# Substitutions in a nanobody against a DUF1272 domain-containing protein

The surface that the nanobody covered on its target, a DUF1272 domain-containing protein, consisted mostly of loops, with short stretches of strand and helix. It offered charged side chains, hydrophobic patches and exposed backbone.

Target sequence: MLELRPNCECCDCDLPPDASHARICSFECTFCAACSEQKLGGLCPNCGGELLARPRRPASKLTDNPASTVRVNTPEGC

Starting nanobody sequence: QVKLQQSGGGLVQPGGSLRLSCAASESSFSLYNAGWYRQAPGNQRELVATIYSEGGTRYADSVKGRFTISRDNAKNTVYLQMNNLEPGDTAVYYCNLRLMLDKYDYENYWGQGTQVTVSS

Structure prediction before any mutation:
């Protein structure tokens, strides 16, 4: 299941499950749109693949399919 | 287990050039993303340049237009060509290899470090 991770790995800003500005790679590494555009050039620093808009999980599905609570913050790789 | 051997570096005057090399002991080198980081005394380590296994590159703003990262997969080597060096480029430079294996799971290897000193 797609993990809705709670934060940007670069700047640590919160990215709640309904955020419109979350970006992910195919391994689901998660960044905010600002960091993706301004620091990363639209490429994941971990896998090198594209960063695309994260789909938002419908609110009615979150109770049984909650967002991830695992925070990853590695600003030195950005 | 991957071992990284760095070479190059040294003392250069402002405006000069240096080329850093980093050779890997890994036959699957072409699968890795490679990068150069630097750390000046009293500062955090910062990204200088990355070259992805798919060929894309990324540079820190402070080095764009002056530094060029490249790789030779046949020699398992990544390079950093540094032109028009400034005193602010003085740091220990580290090469890095990174391979994404799965979610939250990647290999991450660092070279031993190479001193670059830019002073008049």
């Amino acid at each position: 299941m797609l993990e809705l991770r709670p934060n940007c790995e670069c700047c640590d800003c919160d990215l709640p499950p309904d955020a419109s500005h979350a970006r992910i790679c195919s391994f689901e590494c998660t960044f905010c749109a600002a960091c993706s555009e301004q620091k990363l050039g639209g490429l994941c620093p971990n896998c090198g693949g594209e960063l695309l808009a994260r789909p938002r999980r419908p609110a009615s599905k979150l109770t049984d399919n909650p967002a991830s609570t695992v925070r990853v913050n590695t600003p030195e790789g950005c | 287990q991957v071992k990284l051997q760095q070479s190059g570096g040294g003392l250069v005057q402002p405006g000069g050039s240096l080329r850093l090399s980093c050779a890997a002991s890994e036959s699957s080198f072409s699968l890795y993303n490679a990068g150069w980081y630097r750390q000046a005394p009293g500062n955090q380590r910062e990204l200088v340049a990355t070259i992805y296994s798919e060929g894309g590159t990324r540079y820190a703003d402070s080095v764009k237009g002056r530094f060029t990262i490249s790789r030779d997969n046949a020699k398992n080597t990544v390079y950093l060509q540094m032109n028009n060096l400034e005193p602010g480029d003085t740091a220990v430079y580290y090469c890095n290899l990174r391979l994404m294996l799965d979610k939250y799971d990647y290999e991450n290897y660092w070279g031993q470090g190479t001193q670059v000193t830019v002073s008049s």

Every structure and effect described here was computed, not measured. Residues are numbered sequentially along each chain, not by an antibody scheme, and CDR1 to CDR3 are the binder's three variable loops. Each variant was made from and compared with the reference, meaning the best design so far, initially the starting nanobody.

## 1. Y104D

Under Y104D, predicted affinity for the target went down. In the reference, Tyr104 of CDR3 hydrogen-bonded to target Glu3 and Arg5 and lay against both, as well as Val70 and Val72. The variant could not be placed reliably on the target. Aspartate probably sacrificed the ring's packing while bringing a negative charge near Glu3.

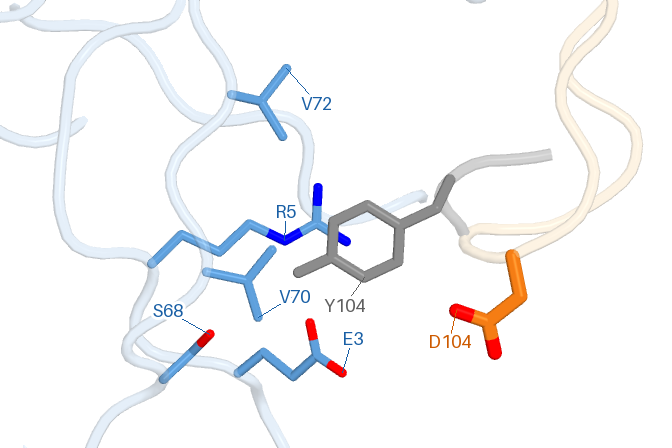
Y104D beside target Glu3, Arg5, Val70 and Val72, with the old side chain gray, the new one orange and target residues blue. Dashes in these pictures mark polar contacts in a single prediction; a bond that most other predictions lack is treated as absent in the text.

## 2. M100L

The M100L substitution gave a looser predicted binder than the reference. Met100 in CDR3 had nestled among target Phe27, Cys29, Asn46 and Cys47. Leucine is also hydrophobic, but its shorter, branched side chain may fit this site less well than flexible methionine. No dependable binding arrangement emerged to confirm this.

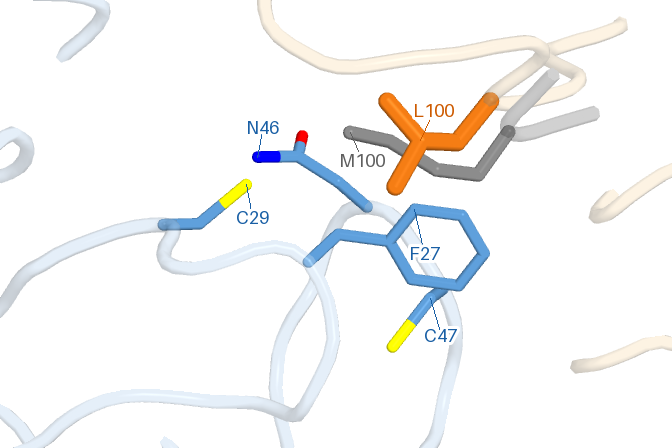
M100L among target Phe27, Cys29, Asn46 and Cys47.

## 3. L101P and Y104F

With L101P and Y104F together, computed engagement fell far below that of the reference. In CDR3, Leu101 had only grazed target Phe27, whereas Tyr104 had hydrogen-bonded to target Glu3 and Arg5. The variant's placement was uncertain. Proline restricts the backbone and phenylalanine lacks tyrosine's hydroxyl, so either change, or both, could have been responsible.

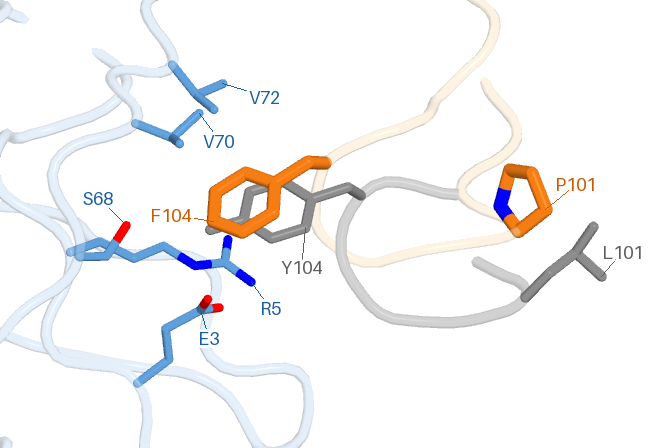
Y104F and L101P, shown with target Glu3, Arg5, Val70 and Val72.

## 4. K103Y

Modeling suggested that, upon K103Y, the binder lost a great deal of affinity. Lys103 in CDR3 had formed salt bridges with target Glu3 and Glu28 and rested against the latter. No reliable complex was obtained with tyrosine, whose bulky, neutral ring was presumably a poor partner for two carboxylates.

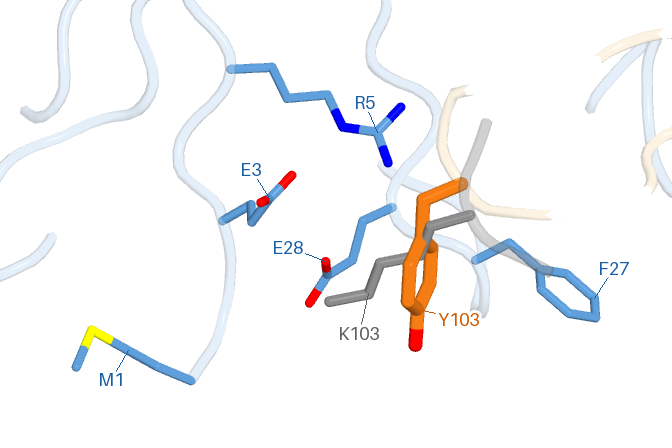
K103Y near target Glu3, Arg5, Phe27 and Glu28.

## 5. Y106G

The Y106G variant was predicted to engage the target less strongly than the reference did. Tyr106 in CDR3 had merely brushed target Asn46, too little contact to explain the loss, and the variant's position on the target was unresolved. Glycine may have made the loop too flexible.

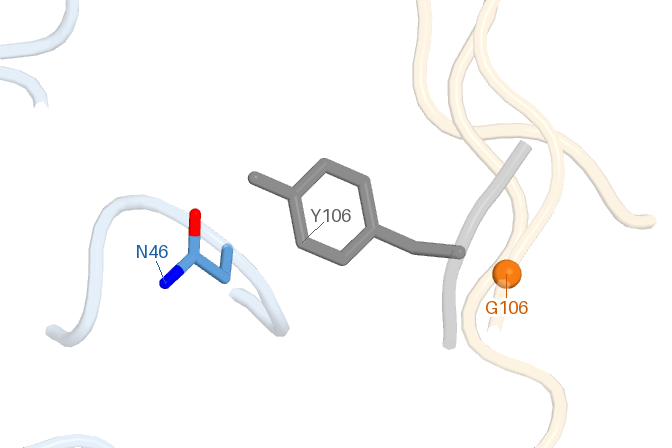
Y106G beside target Asn46.

## 6. Y104W

Once Y104W was made, the binder was expected to grip the target more loosely than the reference. Tryptophan's contacts could not be assigned with confidence. Although aromatic, it is larger than tyrosine and carries its polar group elsewhere, so it may have been unable to combine hydrogen bonds to target Glu3 and Arg5 with packing against Val70 and Val72.

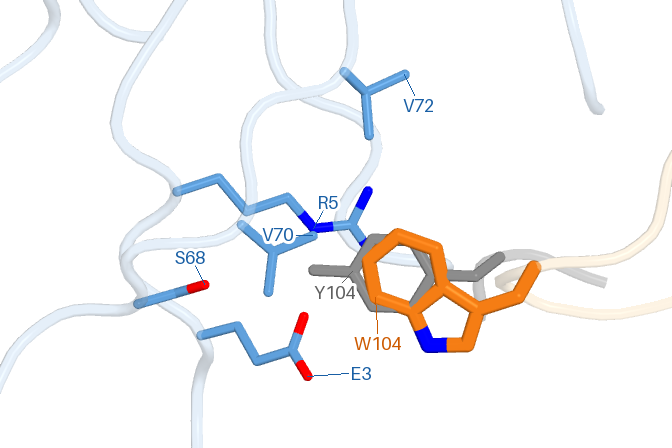
Y104W with target Glu3, Arg5, Ser68, Val70 and Val72.

## 7. R58T

Under R58T, predicted affinity held roughly steady. Arg58 in CDR2 had hydrogen-bonded to the backbone of target Lys39 and leaned on Leu40, whereas threonine made only glancing contact with target Leu43. The arginine's contacts apparently contributed little in this design. With no clear gain, the reference kept Arg58.

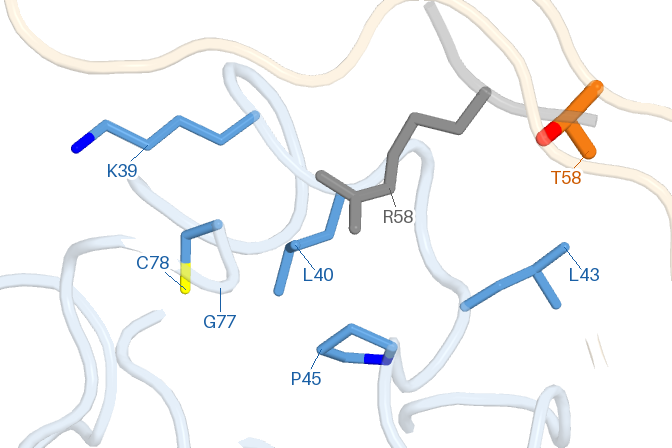
R58T near target Lys39, Leu40 and Leu43.

## 8. K103S

K103S produced a weaker predicted binder than the reference, with no trustworthy placement on the target. Serine is short and uncharged, and could not replace the salt bridges from binder Lys103 to target Glu3 and Glu28. Since both a small and a large neutral residue had lost ground here, the missing charge was the likely common cause.

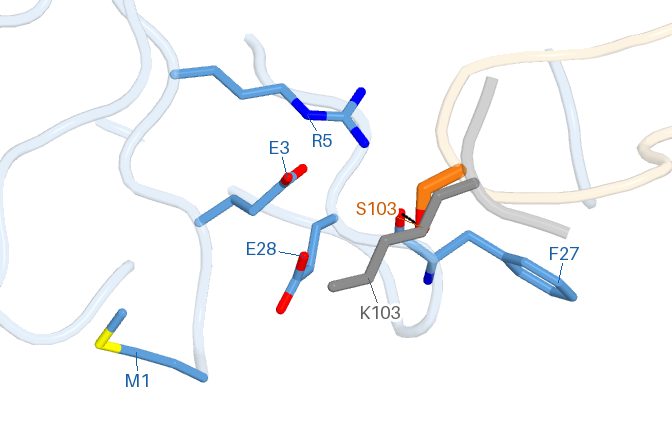
K103S near target Glu3, Arg5, Phe27 and Glu28.

## 9. Y104N

The computed effect of Y104N was reduced engagement relative to the reference, and the geometry of the complex was left in doubt. Asparagine can form hydrogen bonds without aspartate's charge, but it lacks the reach and flat surface that tyrosine presented to target Glu3, Arg5, Val70 and Val72. Polarity alone seemed insufficient. The starting nanobody remained the reference.

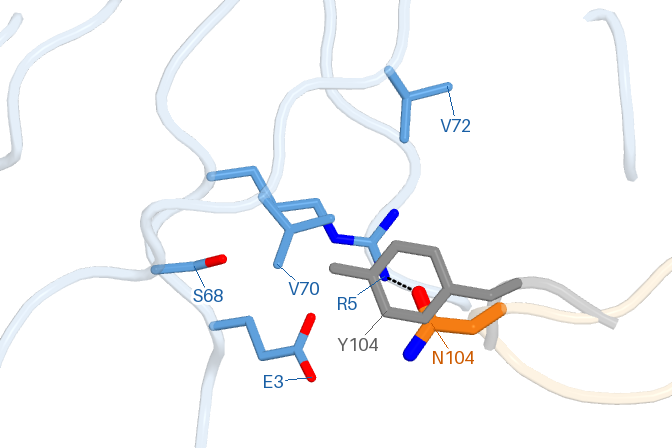
Y104N with target Glu3, Arg5, Val70 and Val72.

## 10. Y52N

Modeling indicated that the binder gained affinity upon Y52N. Tyr52 in CDR2 had lain against target Leu43 and Gly48. Asparagine kept the Gly48 contact and added a hydrogen bond to that residue's backbone. Glycine leaves its backbone accessible, which plausibly suited a compact amide better than a large ring. This variant became the reference.

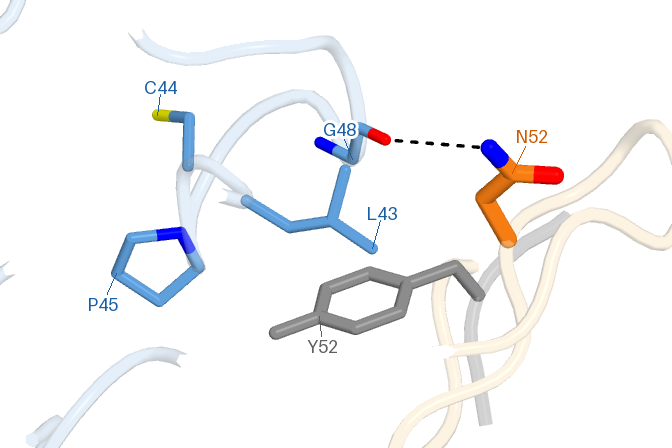
Y52N beside target Leu43, Cys44, Pro45 and Gly48.

## 11. K103R

The K103R variant engaged the target less strongly in the prediction than the new reference did. Binder Lys103 now rested against target Glu28 and formed a salt bridge with it alone. Arginine bridged to both Glu3 and Glu28, but also approached the positive charge of target Arg5, and binder Arg98 lost its packing against target Gly77. These costs may have outweighed the added salt bridge.

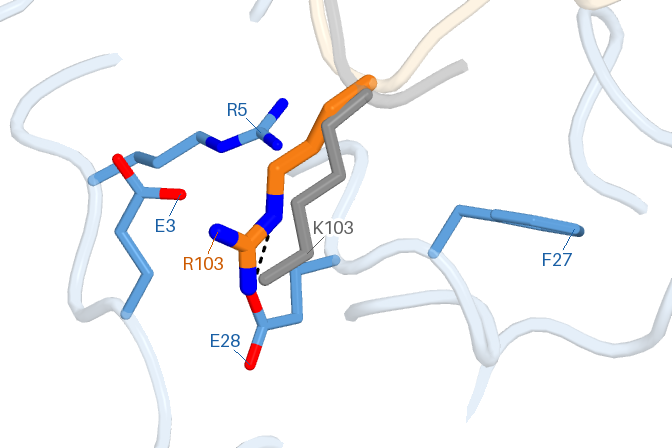
K103R among target Glu3, Arg5, Phe27 and Glu28.

## 12. R98D

Once R98D was made, the modeled grip was far looser than that of the reference. Arg98 in CDR3 had hydrogen-bonded to target Asn46 and to the backbones of Pro45 and Gly77, packing against all three. The variant had no well-defined binding mode. Aspartate is short and cannot ordinarily donate side-chain hydrogen bonds, so it probably could not sustain this network.

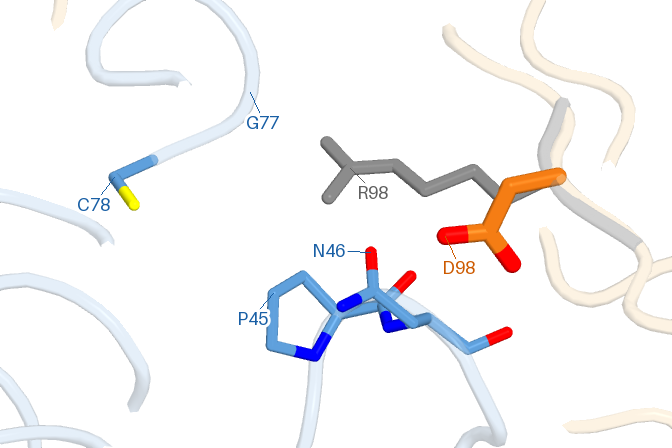
R98D, with the variant laid onto the earlier design's pose, near target Pro45, Asn46, Gly77 and Cys78.

## 13. N33I and G56P

Under N33I and G56P together, predicted affinity went up. In CDR1, Asn33 had hydrogen-bonded to the backbones of target Asn46 and Cys47, and isoleucine packed against those residues instead. In CDR2, Gly56 had lacked a consistent contact, whereas proline rested on target Leu43.

Elsewhere, binder Arg58 gained hydrogen bonds to the backbones of target Gly77 and Cys78. Binder Tyr37 lost its hydrogen bond to Gly77, and binder Asn52 lost both its hydrogen bond and its packing at target Gly48. The new nonpolar contacts and Arg58 bonds may have more than repaid these losses, although neither substitution could be credited alone. Both were carried into the new reference.

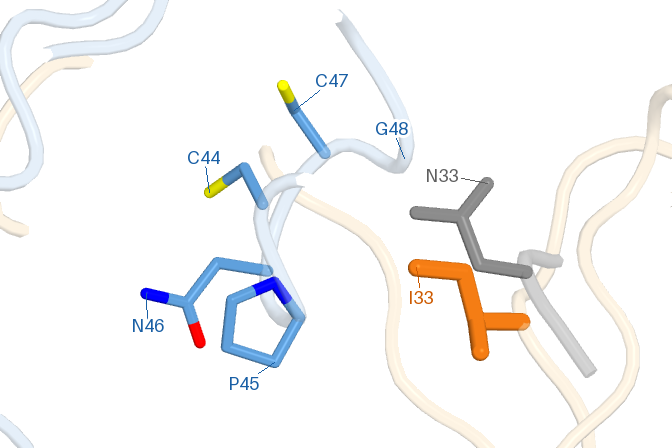
N33I beside target Pro45, Asn46, Cys47 and Gly48.

## 14. Y106W

Y106W yielded a looser predicted binder than the reference. Binder Tyr106 had made marginal contact with target Asn46, and tryptophan made no persistent contact at all. So small a change did not explain the result. As glycine had also fared worse here, tyrosine may have helped to support the shape of CDR3.

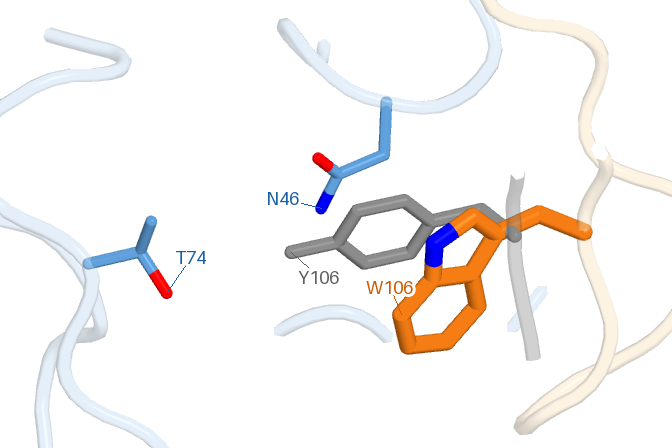
Y106W with target Asn46 and Thr74.

## 15. P56Y

P56Y reduced computed engagement relative to the reference. Both proline and tyrosine at this CDR2 position lay against target Leu43, so the contacts offered no clear cause. Proline's compact ring and restricted backbone may have held the loop in a more suitable shape.

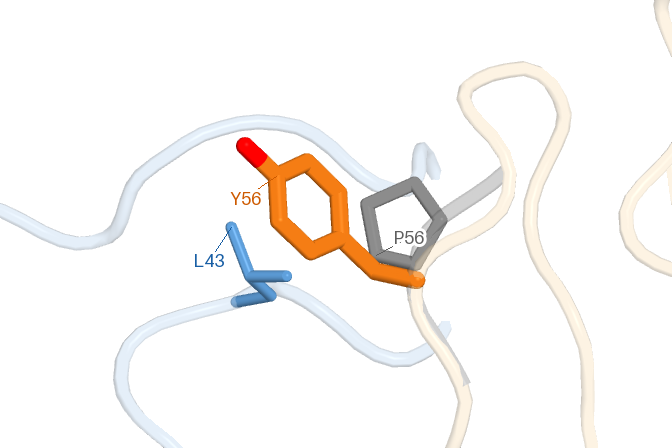
P56Y beside target Leu43.

## 16. K103R

Modeling suggested that the binder, now carrying Ile33 and Pro56, approximately retained its affinity upon K103R. In this reference, binder Lys103 already bridged to target Glu3 and Glu28. Arginine preserved both salt bridges and added packing against Glu3, without the close approach to target Arg5 seen in variant 11. That difference may explain why the same substitution was tolerated here. The reference kept lysine.

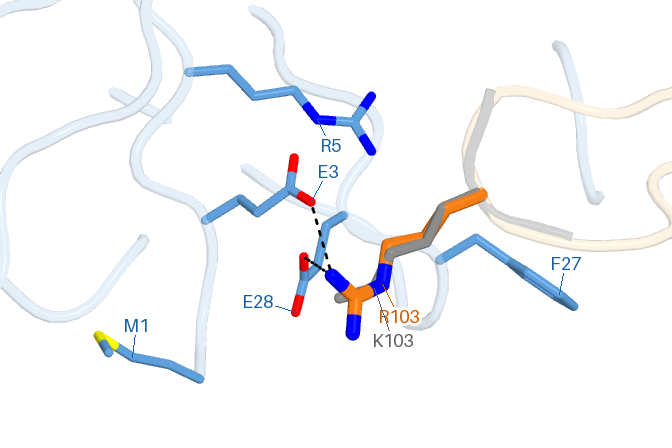
K103R among target Met1, Glu3, Arg5, Phe27 and Glu28.

## 17. R58E

The R58E variant was predicted to engage the target less strongly than the reference did. Binder Arg58 had hydrogen-bonded to the backbones of target Lys39, Gly77 and Cys78 and touched Leu40. Glutamate lay against target Leu43 instead, and the binder shifted.

Binder framework residues Gln44 and Glu46 now met target Lys39, and binder Arg45 hydrogen-bonded to the backbone of target Glu76. However, binder Pro56 lost its packing against target Leu43, as did binder Met100 against target Cys29 and Asn46. The contrast with the tolerated R58T might reflect the reversal of charge, the bonds that Arg58 had since acquired, or both.

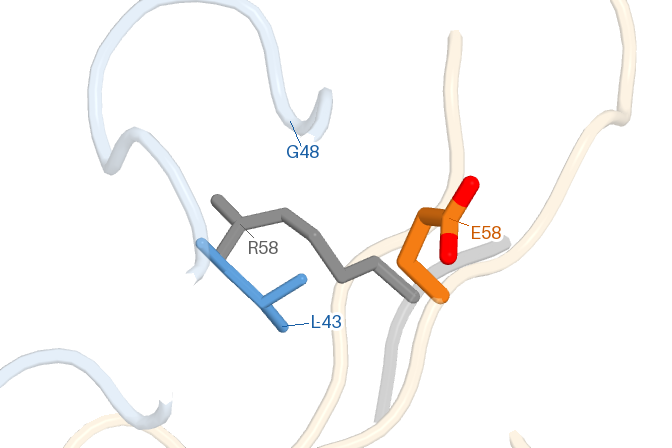
R58E, with the old binder laid onto the new pose, near target Leu43 and Gly48.

## 18. N52H and L101M

Once N52H and L101M were made, the binder was expected to grip far more loosely than the reference. Binder Asn52 had only skimmed target Leu43 and Gly48, whereas histidine packed against Gly48 and hydrogen-bonded to the backbone of target Cys47. Binder Met101, like leucine before it, scarcely reached target Phe27.

Binder Tyr37 gained packing against target Gly77, as did binder Arg98 and Tyr106 against target Asn46. Yet in CDR2, Pro56 lost its packing against Leu43, and Arg58 its bonds to target Gly77 and Cys78. Those losses may have mattered more than all the additions, but the effects of the two substitutions could not be separated. Neither was kept.

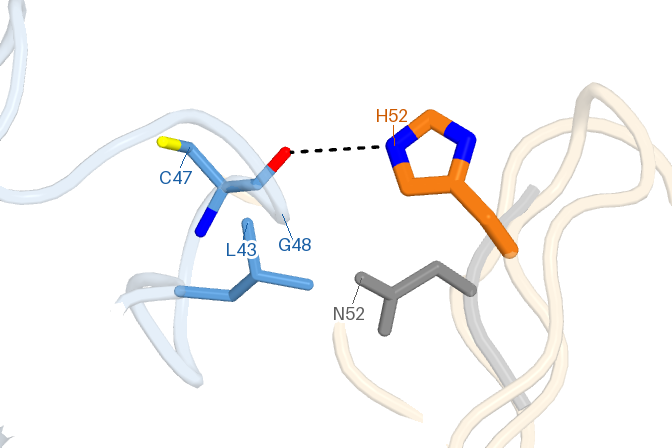
N52H beside target Leu43, Cys47 and Gly48.

## 19. R98K

Under R98K, predicted affinity rose. In this reference, binder Arg98 retained only its hydrogen bond to target Asn46. Lysine kept that bond and also packed against Asn46, while binder framework residue Arg45 gained a salt bridge with target Glu76. Unlike aspartate, lysine preserved a long, positively charged donor, and its smaller tip may have allowed a closer fit. This variant became the reference.

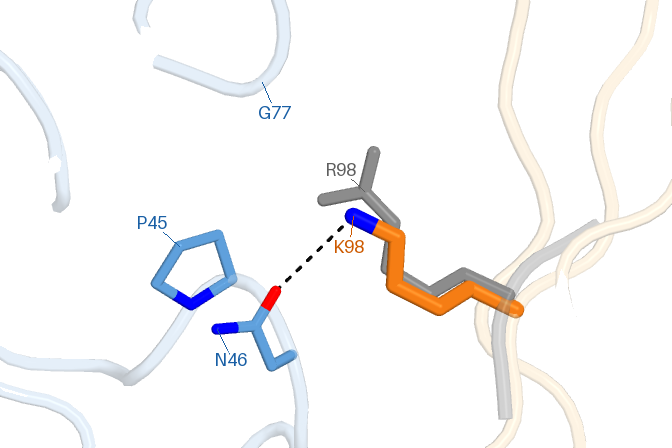
R98K near target Pro45, Asn46 and Gly77.

## The final design

The best design was variant 19, which carried N33I, Y52N, G56P and R98K. It was predicted to bind far better than the starting nanobody, and its interface was modeled with confidence.

Final nanobody sequence: QVKLQQSGGGLVQPGGSLRLSCAASESSFSLYIAGWYRQAPGNQRELVATINSEGPTRYADSVKGRFTISRDNAKNTVYLQMNNLEPGDTAVYYCNLKLMLDKYDYENYWGQGTQVTVSS

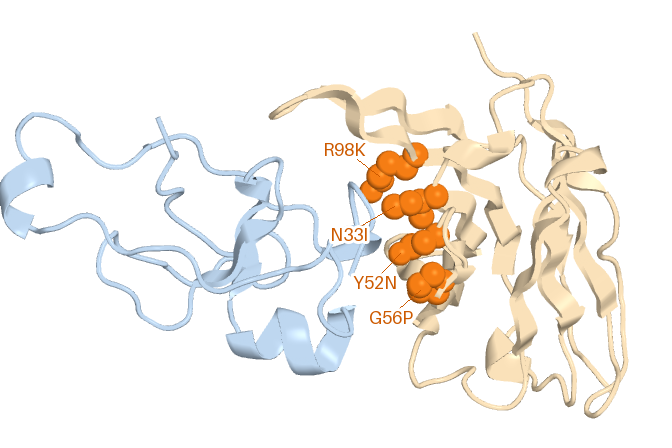
The whole final complex, with the target pale blue, the binder pale orange and the side chains that differ from the start as orange spheres.

## What this target wants from a binder

In CDR3, the predictions favored lysine at position 98 against target Asn46, and flexible methionine at 100 among target Phe27, Cys29, Asn46 and Cys47. They favored a positive charge at 103 for target Glu3 and Glu28, supplied more dependably by lysine than by arginine. At 104 they preferred tyrosine, which combined hydrogen bonds to target Glu3 and Arg5 with packing against Val70 and Val72.

Outside CDR3, they favored the nonpolar pair Ile33 and Pro56 against the target loop from Leu43 to Cys47, together with a compact asparagine at 52. Binder Arg58 supplied a long hydrogen-bond donor for the target backbone at Lys39, Gly77 and Cys78. In the framework, Arg45 paired with target Glu76, and Leu47 rested against target Gly77.

The predictions disfavored acidic residues at binder positions 58, 98 and 104, neutral residues at 103, leucine at 100, tyrosine at 56, and every tested replacement of Tyr104 or Tyr106. Pairing L101P with Y104F, or N52H with L101M, was especially costly. Additional contacts were no guarantee of tighter predicted binding when existing ones were lost in exchange.